# Reading the interface between a minibinder and a YubB domain

The starting design is a 63-residue minibinder modelled against a YubB ferredoxin-like domain-containing protein from Bacteroidales.

Target sequence: MPNWAFTSYVVTGEKKEVCDLYEKMKSLEERDGSLVKNAFGRTWLGNLVTLLGGSWEKVFCRGWWSNLRKDCDDGALRFDTESAWAELKDVRQFLQSKYPSLNIYFQSEEPGMAIYETNDGDGEYFPERIKVDHREDGDEYFETWEEVYEHVTGITGVCVSSYGELCAATKAYNKEHPENCIYFNEFKTVEE

Starting binder: MDRRRYFFYRGRWYSAEELARLLLRNYPDFESADPEFAEAEALVAARFFIRHKRLPVELKEEE

Predicted starting complex, target first:
């Protein structure tokens, strides 16, 4: 089983191009069956590549999208993907070749290899850059380390006010709670 | 040798075909699809890793 990356996408650009991409993706969701015979169904990214005149054999697209929506206010197209191993850089580049006005922002997590990445360096679309996993409470996302310190103080009962104290408190907590550990990861800006 | 077509990993150069075979061997969920589809997908993945100089996976014992 591959490590699956979960990625959120925000697509901006010229209204005509954003709308056309949305309508193409929506048409594939609503189609009676998959455009291309595949193992993932209607929302396999290879169907989109093929619909737009590309070859899925030249574009890494092993994954599928969900939560497709277009925001009425800002006109941005949003969707999520689950994909094998990595965020779908090939698909982003392919879409930009077909729609030159598009800016495609992402935030992606692959916990198996601890890969947490974004291209949204300013945090315009993905301001929550820190993920805290706690098995009992589930996953939470934070904008600032100060918020993380408060959250972990609440879990551990140990005052945390710095990154060094965060590391120490989580290490001590995890030693005593091996079945209910706290993990945290920061999404790093990728250079492309 | 055109290094853009090869991936350097742990002292070895891998072609796309060699890397695809490693991917198929290490990730048997490729095999849940039609075998020809699975082989094609593995090759696409291998070329992706070569092209982007990124291996976001750990190759298991390959020797």
């Amino acid at each position: 089983m591959p490590n699956w990356a979960f990625t959120s996408y925000v697509v901006t650009g010229e209204k005509k191009e954003v709308c056309d991409l949305y309508e193409k993706m929506k048409s594939l969701e609503e189609r009676d069956g998959s455009l291309v015979k595949n193992a993932f169904g209607r929302t396999w990214l290879g169907n989109l590549v093929t619909l737009l005149g590309g070859s899925w054999e030249k574009v890494f697209c092993r994954g599928w999208w969900s939560n497709l929506r277009k925001d009425c206010d800002d006109g941005a197209l949003r969707f999520d993907t689950e994909s094998a191993w990595a965020e779908l850089k090939d698909v982003r580049q392919f879409l930009q070749s077909k729609y030159p006005s598009l800016n495609i922002y992402f935030q992606s997590e692959e916990p198996g290899m601890a890969i947490y990445e974004t291209n949204d360096g300013d945090g315009e679309y993905f301001p929550e850059r820190i993920k805290v996993d706690h098995r009992e409470d589930g996953d939470e996302y934070f904008e600032t380390w100060e918020e993380v310190y408060e959250h972990v103080t609440g879990i551990t009962g140990v005052c945390v006010s710095s990154y060094g104290e965060l590391c120490a408190a989580t290490k001590a907590y995890n030693k005593e709670h091996p079945e209910n550990c706290i993990y945290f990861n920061e999404f790093k800006t990728v250079e492309e | 040798m055109d290094r853009r077509r090869y991936f350097f990993y742990r002292g070895r150069w891998y072609s796309a075909e060699e890397l695809a075979r490693l991917l198929l061997r290490n990730y048997p969920d490729f095999e849940s699809a039609d075998p020809e589809f699975a082989e094609a997908e593995a090759l696409v993945a291998a070329r992706f890793f070569i092209r982007h100089k990124r291996l976001p996976v750990e190759l298991k014992e390959e020797e």

The binder's third helix lies along the target, with F37 against target N38, W44 and W56, E41 paired with target R62, and F48 against target F60, A86 and D90. Binder residues including Y27, F30, F49 and V57 gather around target W85.

Every structure and effect on binding here is computed, not measured. Each step changes the best design so far, called the template, and is compared with it.

## The loop after helix 3

Q: If R54I/V57P were the only difference from the starting design, would predicted binding stay the same?

A: No, it would increase, and both changes enter the template. Binder R54 gives up a salt bridge with target E117, and I54 only grazes target A86. P57 keeps valine's contact with target W85 and adds M113, while binder L23 and P56 lose touch with W85. Proline may stiffen the loop against this nonpolar patch, but the step cannot separate the two changes.

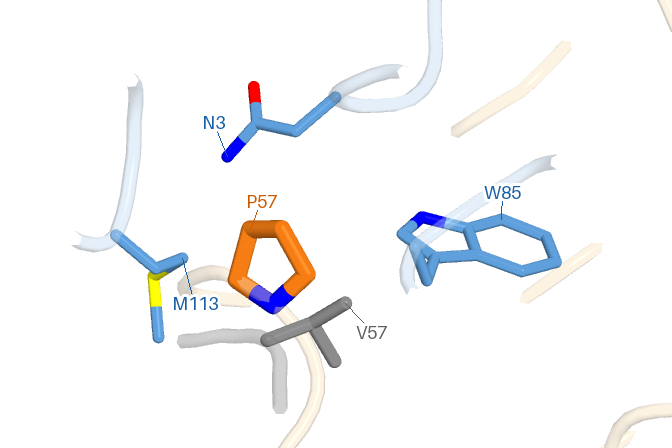
V57P beside target N3, W85 and M113, with the old side chain gray, the new one orange and target residues blue. Throughout, dashed lines are the polar contacts of just the one model drawn; the text counts only contacts that most of the models share.

## Helix 3 and its flanking loops

Q: What would you expect E41Y/P56F to do to binding, if anything?

A: Probably weaken it greatly, so the template stands. Binder E41 lies against target R62 and forms a salt bridge with it, while P56 has no lasting contact. The variant cannot be placed reliably, so its contacts are unknown. Tyrosine removes the charge and adds bulk, but losing the loop's proline could also matter.

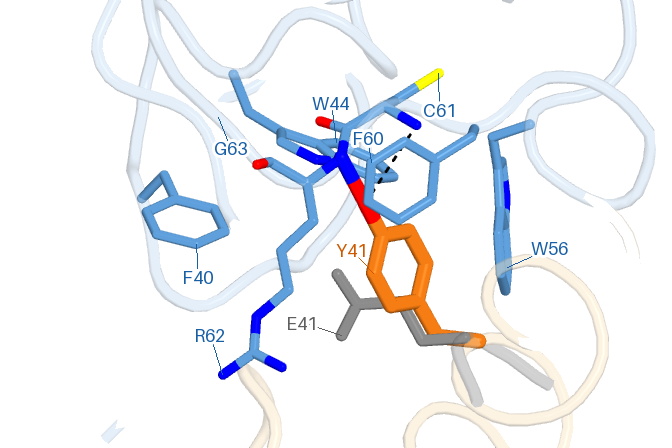
E41Y near target F40, W44, W56 and R62.

Q: Is E41R/P56F bad news for binding?

A: Yes, the prediction is far worse, and the template is kept. Again no dependable complex emerges. Arginine in place of the binder's glutamate could repel target R62, but this step shares P56F with the previous one, and that change might account for both results.

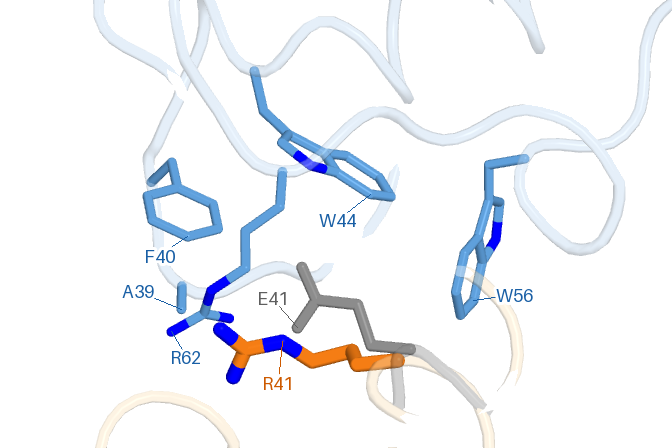
E41R near target F40, W56 and R62.

Q: With A45F/F48I as the only difference, would predicted binding hold steady?

A: No, it would fall sharply, and neither change is kept. In the template, binder A45 and F48 both meet target F60, and F48 also reaches A86 and D90. The variant's placement is too uncertain to read. A large ring at 45 may crowd the helix away, while isoleucine may fail to cover the surface beneath F48.

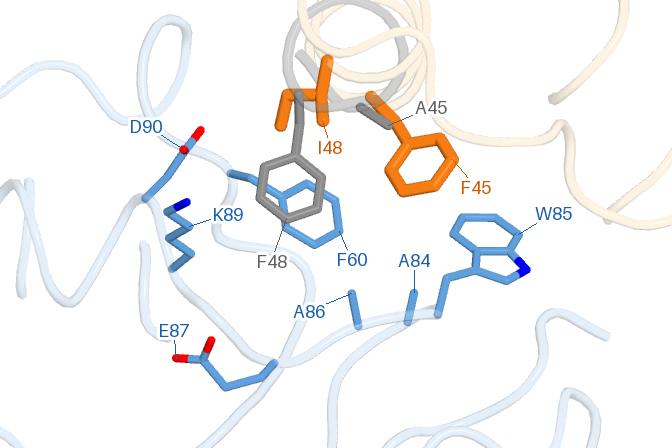
A45F/F48I near target F60, W85, A86 and D90.

Q: How would you expect A33E to affect binding?

A: It probably strengthens it, and E33 joins the template. Binder A33, in the loop before helix 3, has no consistent partner. Glutamate reaches target A39 and makes a salt bridge with R62, and binder A45 gains contact with target W85. A longer, acidic side chain appears to suit this spot beside the arginine.

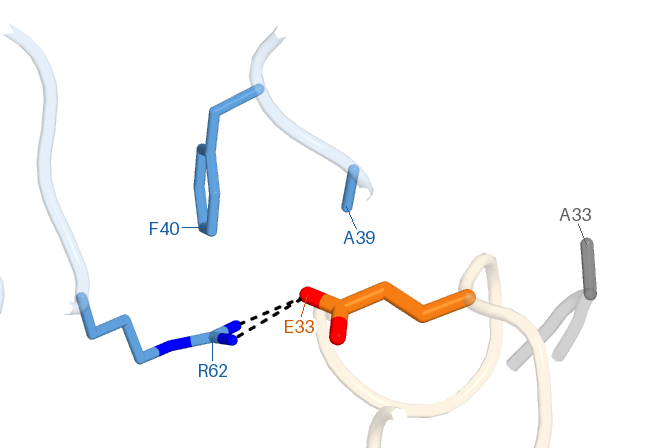
A33E beside target A39, F40 and R62.

Q: Does V44S spell trouble for binding?

A: No, it is predicted to neither help nor harm, so the template keeps valine. Binder V44 rests against target E57 and F60, whereas the smaller serine only brushes W56, E57, V59 and F60. The valine contacts seem to contribute little.

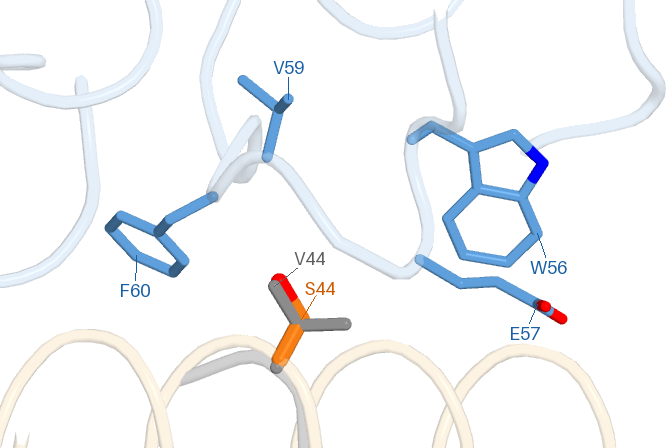
V44S near target W56, E57, V59 and F60.

## Around target W85 and R62

Q: If only F30N/F48M set a design apart from the template, would predicted binding be the same?

A: No, it would decrease, and the changes are dropped. Binder F30 lies against target R62 and W85, and asparagine holds neither. M48 retains target F60 but loses A86 and D90. Binder L55 picks up target M113, but Y27 loses the hydrogen bond it makes to W85 in the template, and E33 loses A39 and R62. Either missing ring could be responsible.

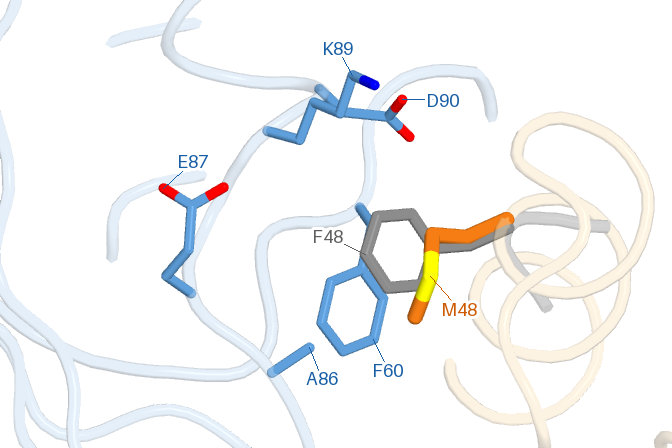
F48M near target F60, A86, K89 and D90.

Q: What effect, if any, would you expect from Y27F/F30A?

A: Probably weaker binding, leaving the template in place. Binder F27 still meets target M1, P2 and W85, but lacks the hydroxyl for the hydrogen bond to W85. A30 reaches neither R62 nor W85, and binder D29 and E33 both lose their salt bridges to R62. E33 has now come loose in both steps that remove the ring at 30, suggesting that F30 helps organize this region.

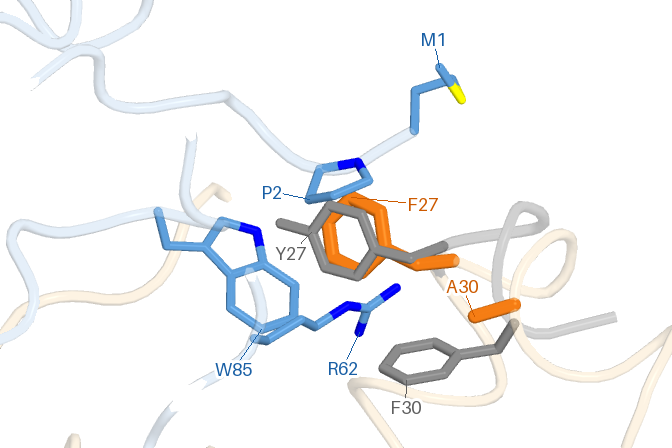
Y27F/F30A beside target M1, P2, R62 and W85.

Q: Is Y9H/P57F bad news for the binder?

A: Yes, modelled binding is weaker, and the template stays. Binder position 9, in the first strand, makes no lasting target contact with either residue. P57 nestles against target N3, W85 and M113, whereas phenylalanine only skims W85. The Y27 hydrogen bond and the E33 contacts also disappear. Proline's compact shape may fit better, though Y9H could act through the binder's fold.

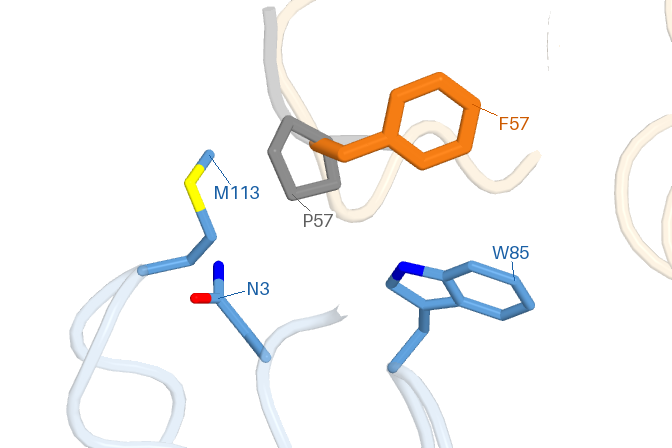
P57F near target N3, W85 and M113.

## The start of helix 3

Q: Would predicted binding be unchanged with F30Y/F37L?

A: No, it would drop steeply, so neither change is adopted. Binder Y30 keeps the contacts with target R62 and W85. L37 keeps W56 but loses N38 and W44. Leucine's shorter reach is the more visible explanation, although the added hydroxyl at 30 may carry its own cost.

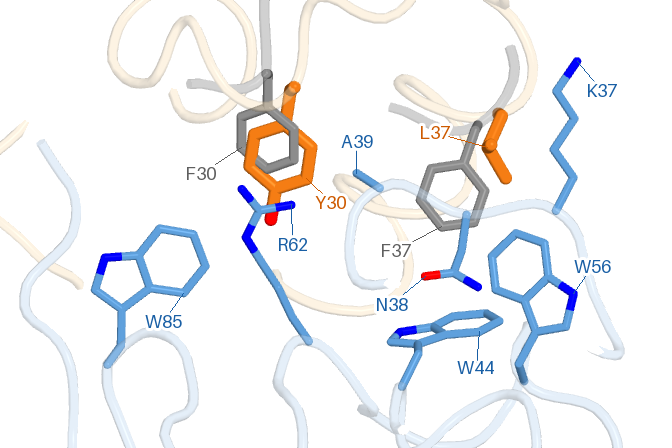
F30Y/F37L among target N38, W44, W56, R62 and W85.

Q: What do you expect F37M to do to binding strength?

A: Probably nothing, and the template retains F37. Methionine preserves the contacts with target N38, W44 and W56, and binder E41 gains one with W56. In this template, a long, flexible nonpolar side chain can apparently stand in for the ring.

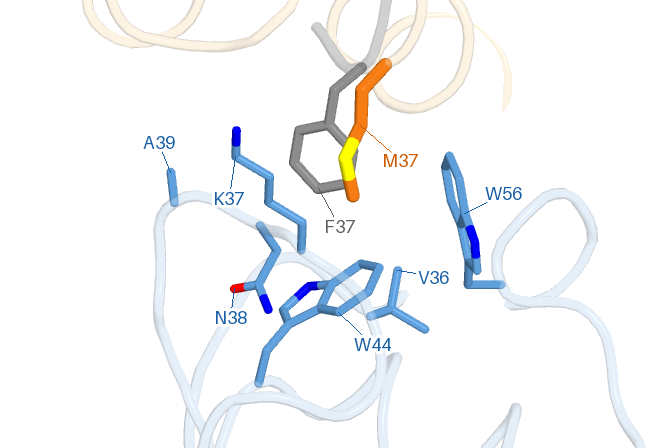
F37M beside target N38, W44 and W56.

Q: Is E41Q/V44S a setback for binding?

A: No, it is predicted to help, and both changes enter the template. Binder Q41 stays against target R62, with a hydrogen bond replacing the salt bridge. S44 again makes only glancing contacts, and binder F37 gains target F40. Since V44S alone made no difference, E41Q is the likelier cause. With binder D29 and E33 already pairing with R62, a neutral partner may fit better than another acid.

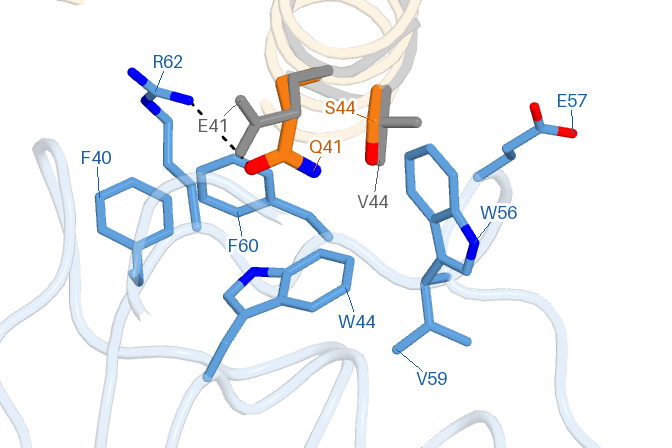
E41Q/V44S near target F40, W56, F60 and R62.

## Charged positions around the interface

Q: If I54R/E58P were the only difference, would predicted binding remain the same?

A: Yes, about the same, so the template is unchanged. Neither binder I54 nor E58 holds a consistent contact. R54 meets target A86 and restores the salt bridge with E117, while P58 just grazes M113. The bridge seems to add little, unless the proline offsets it.

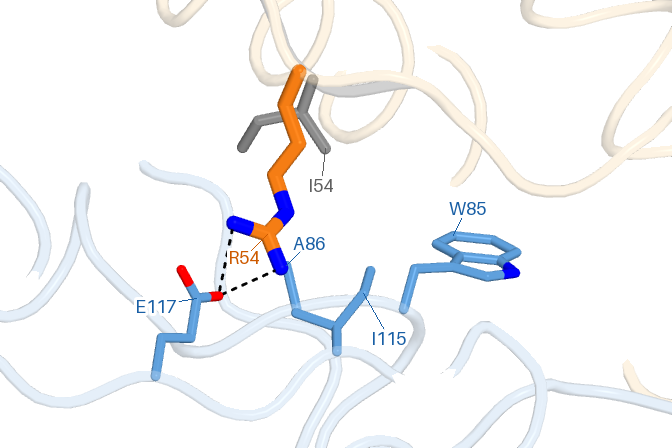
I54R near target W85, A86 and E117.

Q: What would R51K be expected to do to binding?

A: Probably nothing, and R51 stays. Lysine preserves the salt bridge with target D90, while binder L23 loses a contact with target W85 at no evident cost. Either positive side chain appears to serve.

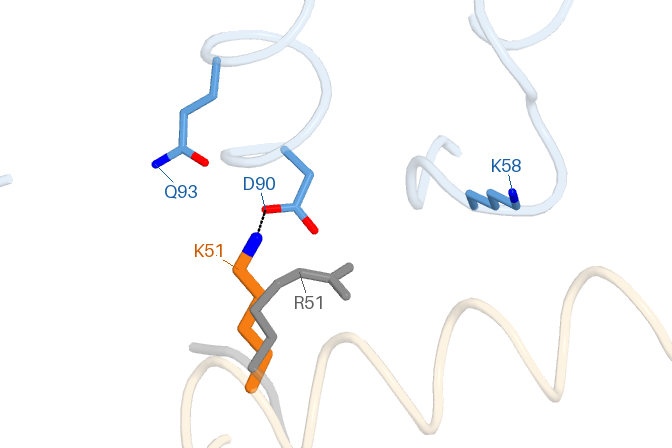
R51K beside target K58, D90 and Q93.

Q: Is E33R/H52S bad news for binding?

A: Yes, predicted binding is much weaker, and both changes are discarded. In the template, binder E33 meets target A39 and pairs with R62, while H52 lies against K89 and hydrogen-bonds to D90. The variant has no trustworthy placement. Arginine may repel R62, and serine may be too short to replace histidine, but their shares are unknown.

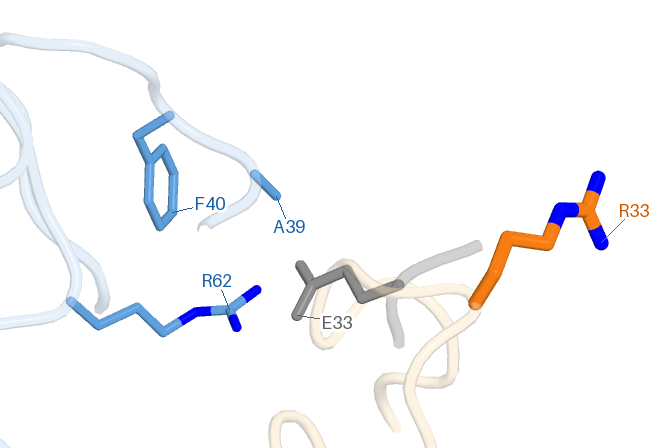
E33R near target A39, F40 and R62.

## Beside target W56 and R62

Q: With Q41L alone, would predicted binding stay as it is?

A: No, it would decrease greatly, and Q41 is kept. Leucine touches target F40, W56 and R62 but cannot make glutamine's hydrogen bond to R62. Binder Y27 also loses its hydrogen bond to target W85, F30 loses W85, and E33 loses A39. Added nonpolar contact apparently cannot replace a well-placed polar partner.

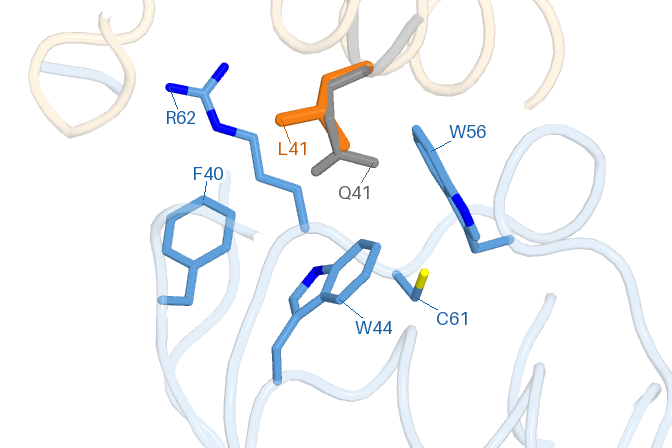
Q41L beside target F40, W56 and R62.

Q: What would you expect of F37M/Q41E?

A: Probably much weaker binding, so the template stands. Binder F37 now reaches target N38, A39, F40, W44 and W56, and methionine loses A39 and F40. E41 returns to a salt bridge with R62. Binder A40 gains target E57, while A45 loses W85. M37 with E41 was tolerated earlier, alongside V44, and the contacts do not fully explain so large a drop. The phenylalanine and glutamine may work best together.

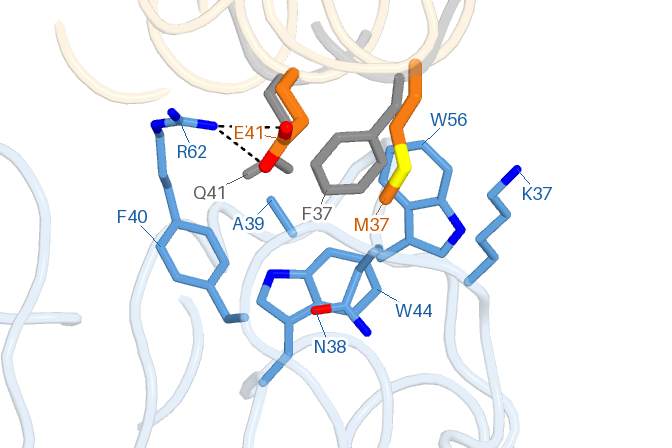
F37M/Q41E among target N38, A39, F40, W44, W56 and R62.

## What this target wants

The best design carries A33E/E41Q/V44S/R54I/V57P. It is predicted to bind far better than the start, with a confidently modelled interface.

Final binder: MDRRRYFFYRGRWYSAEELARLLLRNYPDFESEDPEFAEAQALSAARFFIRHKILPPELKEEE

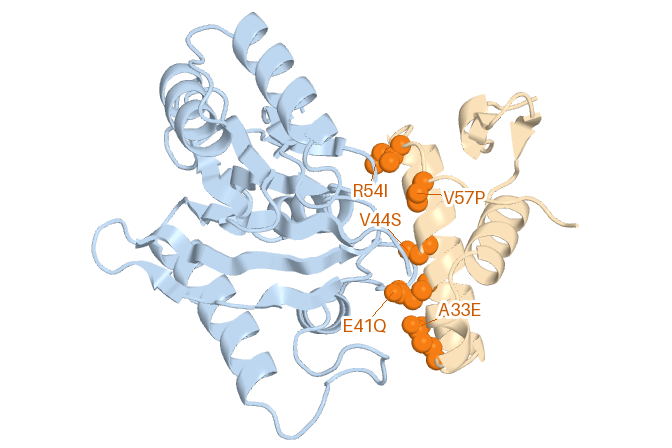
The final complex, with the target pale blue, the binder pale orange and side chains that differ from the start as orange spheres.

The predictions favor a broad nonpolar surface: binder F37 against target F40, W44 and W56, a small A45 and aromatic F48 at target F60, and Y27, F30, F49 and P57 around target W85. Much of this evidence comes from paired changes, so individual contributions remain uncertain.

At target R62, they favor acids at binder 29 and 33 with a neutral hydrogen-bonding glutamine at 41. Target D90 is met by H52 and a positive residue at 51, either arginine or lysine. Positions 44 and 54 appear more forgiving.

The predictions argue against leucine at 41. More tentatively, they disfavor positive charge near target R62, bulky rings at binder 41, 45, 56 or 57, and smaller replacements for the phenylalanines at 30, 37 and 48.